Engineer: Our nanobody covers a mostly helical surface of a bacterial YdhG-like domain-containing protein, where leucines lie among glutamates.

The target sequence is MEIEEFIESFDGNQREVIQIIHNLMIEIPGIDPKIRFKVPFYYRKTWVCYMNPIKGNAVELCFVRAKELDYSKKYLTFGKRVQVGGIMMTKPDKIDLPLIGLIVEEALALDESTPYTFKKKR

The starting binder is QVQLVESGGGLVRPGGSLRLSCAASGSGEFIYHMGWYRQAPGKQRELVARIGVAGLTEYADSVKGRFTISRDNAKNAVYLQMNSLKPEDTAVYYCNALVVSYRRESYWGQGTQVTVSS

Analyst: All the structures and outcomes here are computed predictions, and none is a measurement. Numbering runs sequentially along each chain, without an antibody scheme. Each round modifies the working design, the best so far.

Engineer: We begin with V100D in CDR3, where the binder's Val100 rests against target Asn23 and Leu24. How does it fare?

Analyst: It underperforms the start by a wide margin in silico. No reliable binding pose emerges, probably because a charge is costly to bury beside a leucine.

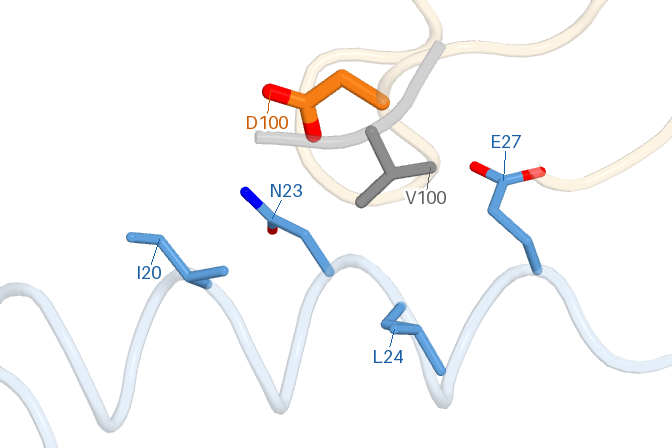
V100D is overlaid on the earlier pose, with the old side chain gray, the new one orange and target residues, including Asn23 and Leu24, blue. Dashes in these pictures mark polar contacts in a single prediction; the discussion ignores those that don't recur across predictions.

Engineer: What about Y32L with H33Y in CDR1? Both original residues touch target Glu27, and Tyr32 also contacts target Leu24 and hydrogen-bonds to its backbone.

Analyst: The pair underperforms badly. Leu32 keeps only the Leu24 packing, and Tyr33 hardly reaches the target. Losing the ring at 32 may matter, but neither substitution is isolated.

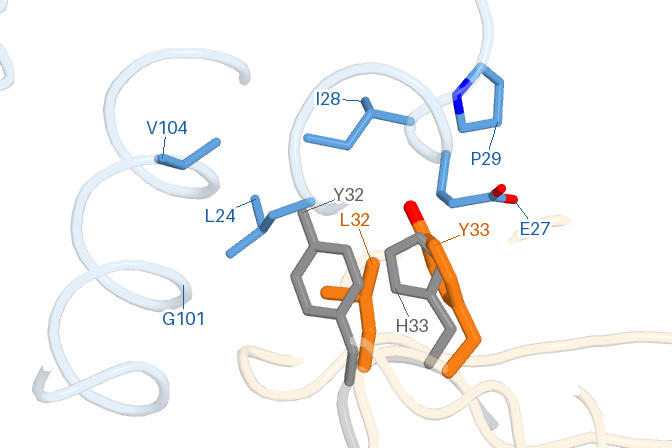
Y32L and H33Y appear with target Leu24, Glu27, Ile28 and Pro29.

Engineer: And V100E, replacing that valine against target Asn23 and Leu24?

Analyst: It falls far below the working design, with no dependable pose. A longer acid seems no better suited to this partly nonpolar spot near target Glu27.

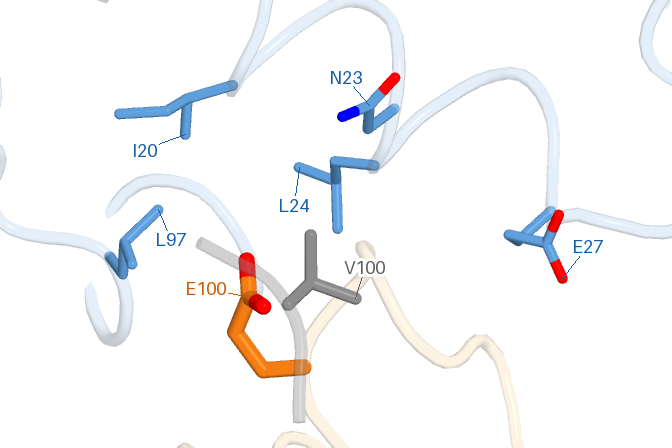
V100E is shown near target Asn23, Leu24 and Glu27.

Engineer: The binder's Ser101 hydrogen-bonds to target Asn23 through its backbone. What does S101I do?

Analyst: It underperforms heavily, and the binder cannot be placed with confidence. A bulky, branched side chain may disfavor the loop shape that presents this backbone.

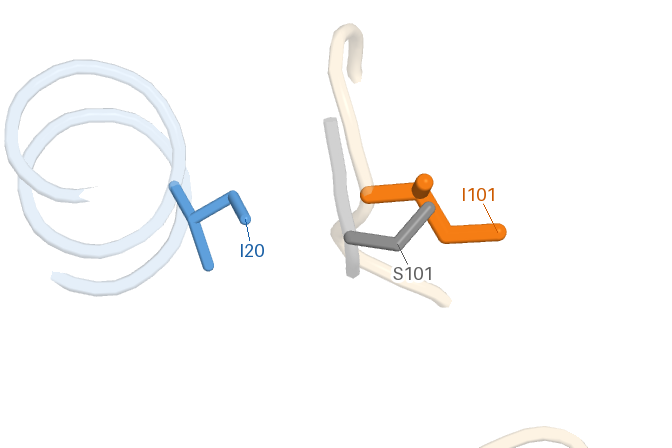
S101I is superimposed on the earlier pose beside target Ile20.

Engineer: In CDR2, Val53 lies against target Gly101, with a backbone hydrogen bond to target Glu105. How about V53M?

Analyst: This one underperforms in silico. Methionine keeps the bond but trades Gly101 for target Pro98. Compact valine probably fits better where glycine leaves the helix exposed.

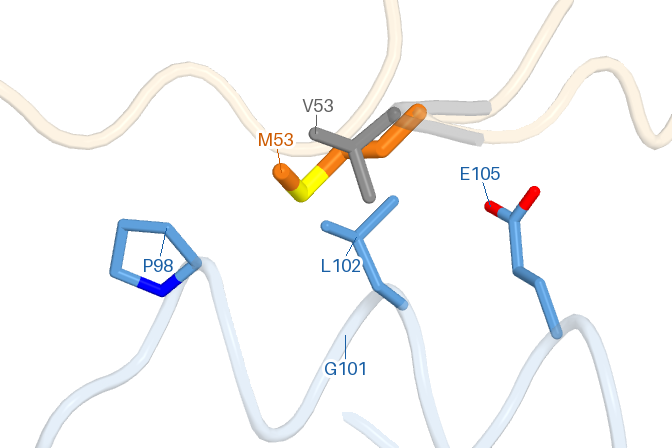
V53M is drawn with target Pro98, Gly101 and Glu105.

Engineer: R104Y changes a CDR3 arginine that lies along target Asn23, Ile26 and Glu27, forming a salt bridge with the glutamate. The result?

Analyst: It underperforms by a large margin and yields no trustworthy pose. Neutral tyrosine cannot replace the charge pairing, a likely cause.

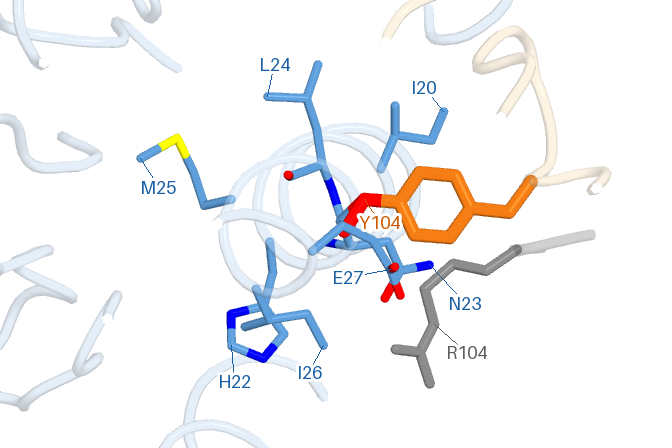
R104Y appears with target residues including Asn23, Ile26 and Glu27.

Engineer: Suppose that arginine takes R104K, together with E58D in CDR2, where Glu58 touches target Pro29?

Analyst: The variant roughly ties, so the start remains the working design. Lys104 keeps the salt bridge and Asn23 contact but loses Ile26, while Asp58 only grazes Pro29. This suggests that positive charge matters more at 104 than arginine's exact shape.

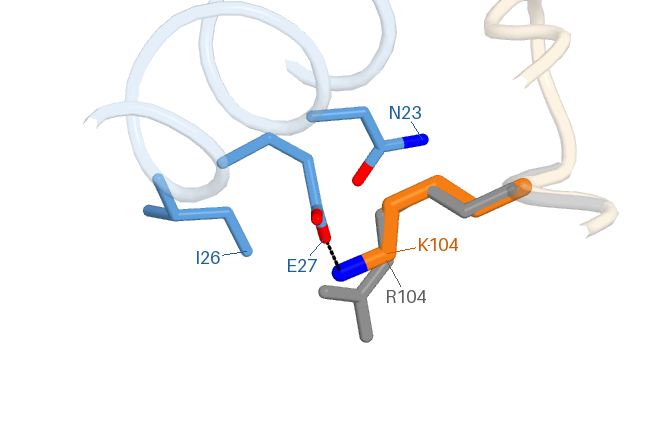
R104K is shown beside target Asn23, Ile26 and Glu27.

Engineer: What happens with H33F alone, at the binder histidine touching target Glu27?

Analyst: It outperforms the start in silico and becomes the working design. Phe33 still touches Glu27, which gains a salt bridge from binder Arg50, and binder Leu56 shifts from target Leu108 to Ile28. The benefit may come through these neighbors settling differently.

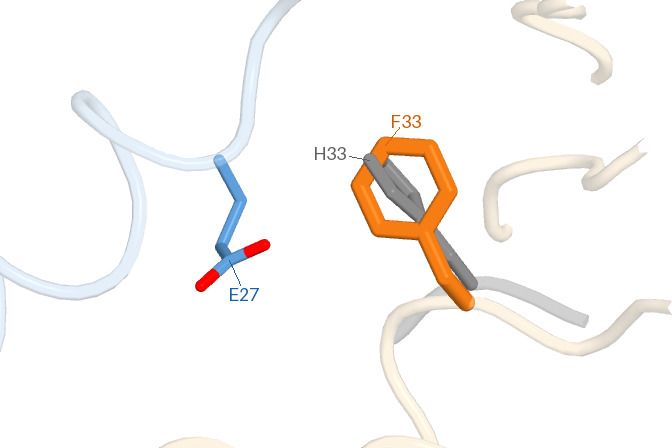
H33F is pictured with target Glu27.

Engineer: This round combines F30L and V100M. Phe30 in CDR1 covers target Leu97 and Pro98, while Val100 meets target Asn23 and Leu24.

Analyst: Together they underperform severely, leaving the pose uncertain. Leucine may cover too little, or methionine may be too long, but their effects cannot be separated.

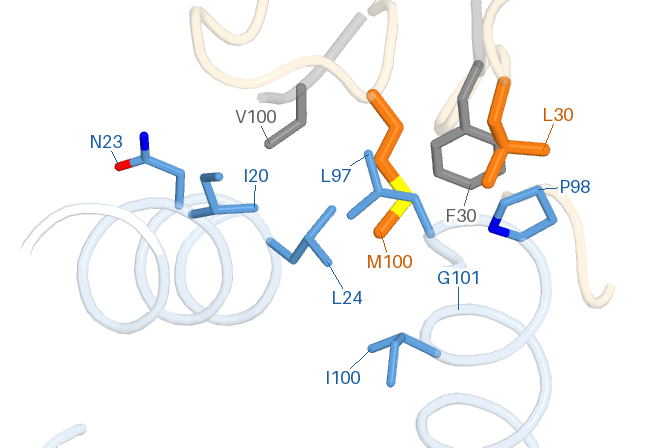
V100M and F30L are overlaid on the earlier pose near target Asn23, Leu24, Leu97 and Pro98.

Engineer: And G52A, at a CDR2 glycine that only brushes target Glu105?

Analyst: Alanine outperforms glycine in silico and is carried forward. It too scarcely touches Glu105, so the contacts don't explain the gain. It might steady the loop by restricting the backbone.

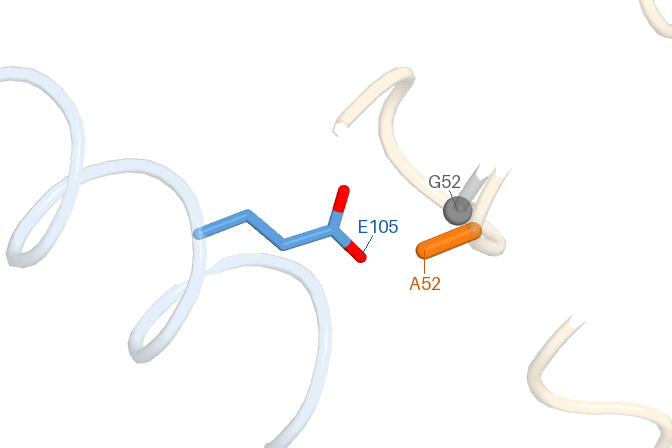
G52A appears near target Glu105.

Engineer: How about Y32W with S101G? Binder Tyr32 now simply rests on target Leu24 and Glu27, and Ser101 has its backbone bond to target Asn23.

Analyst: The combination outperforms the working design, and both substitutions stay. Trp32 keeps those contacts, hydrogen-bonds to the Leu24 backbone and also reaches target Ile28, Gly101 and Glu105. The binder's Gly101 preserves the Asn23 bond. The larger ring plausibly helps by spanning two helices, though the glycine could also contribute.

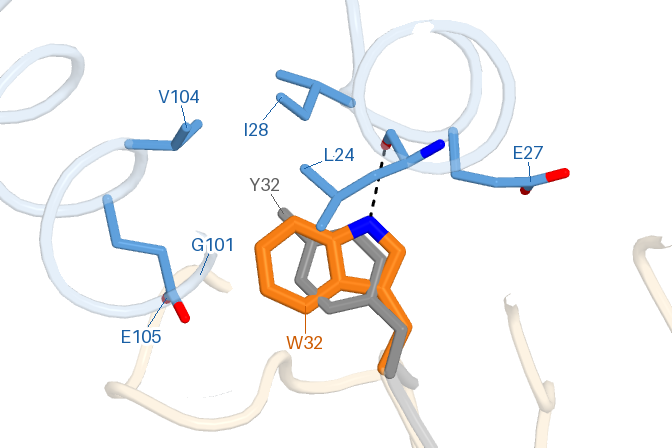
Y32W is shown among target Leu24, Glu27, Ile28, Gly101 and Glu105.

Engineer: Next come F33Y and Y102W. Binder Phe33 touches target Glu27, while Tyr102 in CDR3 contacts target Glu16, Gln19 and Ile20, with a backbone bond to Asn23.

Analyst: That variant underperforms in silico. Tyr33 retains Glu27, Trp102 keeps everything except Ile20, and binder Leu56 moves from target Ile28 back to Leu108. Either the added hydroxyl or the lost isoleucine packing could be responsible.

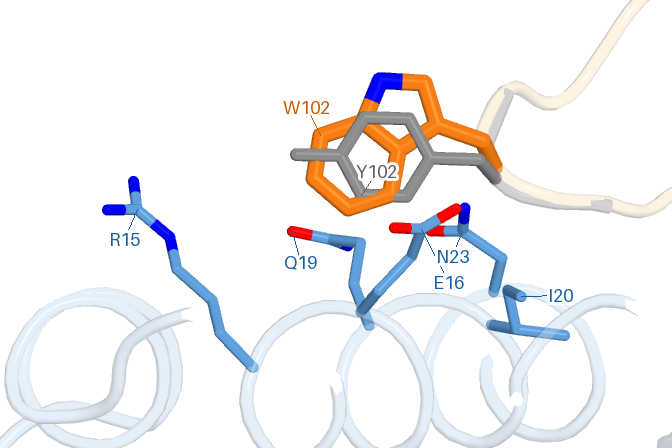
Y102W is drawn with target Glu16, Gln19, Ile20 and Asn23.

Engineer: What of W32Y with L98R? Binder Trp32 spans the patch from target Leu24 to Glu105, and Leu98 in CDR3 touches target Glu27.

Analyst: They come out about level and are not kept. Tyr32 hydrogen-bonds to Glu105 but loses the Leu24 bond and the contact with target Gly101. Arg98 forms a salt bridge with Glu27, while binder Arg50 loses its bonds there and binder Val53 loses its bond to Glu105. Gains and losses may cancel.

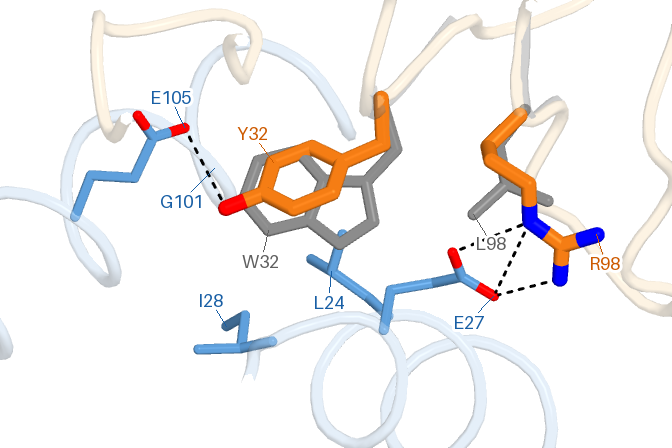
W32Y and L98R appear with target Leu24, Glu27 and Glu105.

Engineer: The backbone of Gly55 in CDR2 hydrogen-bonds to target Glu105. How does G55S compare?

Analyst: There is essentially no change, so glycine stays. Serine keeps the bond, and binder Val53 picks up target Leu102. A bond made by the backbone can apparently tolerate this small side chain.

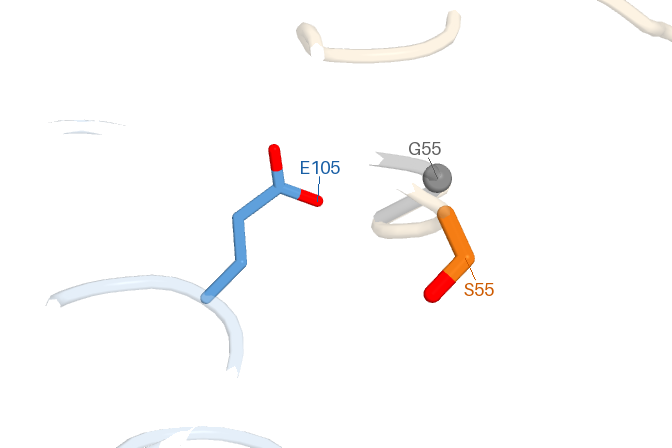
G55S is pictured beside target Glu105.

Engineer: And V100I, at the binder valine on target Asn23 and Leu24?

Analyst: It performs on a par with the working design, which keeps valine. Isoleucine touches the same residues, probably because, unlike the acids or methionine, it shares valine's nonpolar, beta-branched shape.

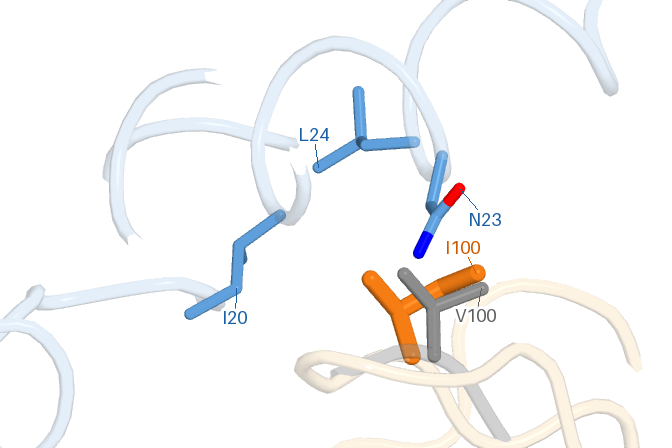
V100I is shown with target Ile20, Asn23 and Leu24.

Engineer: Arg50 in CDR2 has a salt bridge to target Glu27 and a hydrogen bond to its backbone. What does R50Y do?

Analyst: In silico, it underperforms sharply. Tyrosine loses both interactions and leans on target Pro29, while binder Val53 and Leu56 lose target Gly101 and Ile28, respectively. Arginine seems to help hold CDR2 in place.

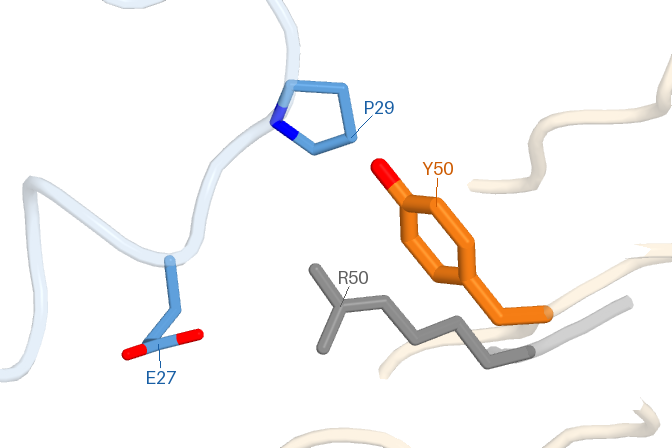
R50Y appears near target Glu27 and Pro29.

Engineer: Which design is best overall?

Analyst: The one carrying Y32W, H33F, G52A and S101G. It far outperforms the start in silico, and its interface is predicted with confidence.

Its sequence is QVQLVESGGGLVRPGGSLRLSCAASGSGEFIWFMGWYRQAPGKQRELVARIAVAGLTEYADSVKGRFTISRDNAKNAVYLQMNSLKPEDTAVYYCNALVVGYRRESYWGQGTQVTVSS

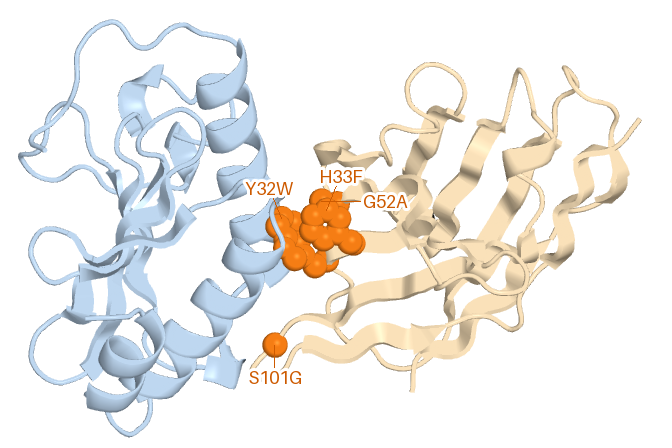
The whole complex shows the target in pale blue and the binder in pale orange, with side chains changed from the start as orange spheres.

Engineer: So what does this target want from a binder?

Analyst: The predictions favor positive charge around target Glu27, from arginine at binder position 50 and arginine or perhaps lysine at 104. They favor an aromatic CDR1, with Phe30 over target Leu97 and Pro98, Trp32 between the helices, and Phe33 against Glu27.

Backbone hydrogen bonds carry much of the rest. Binder residues 53 to 56 hold target Glu105, with alanine preferred at 52 and valine at 53. Binder residues 101 and 102 hold target Asn23, and the better designs have a small residue at 101, tyrosine at 102, and valine or isoleucine at 100.

On the binder, the predictions argue against acids at 100, isoleucine at 101, methionine at 53, and tyrosine in place of either arginine.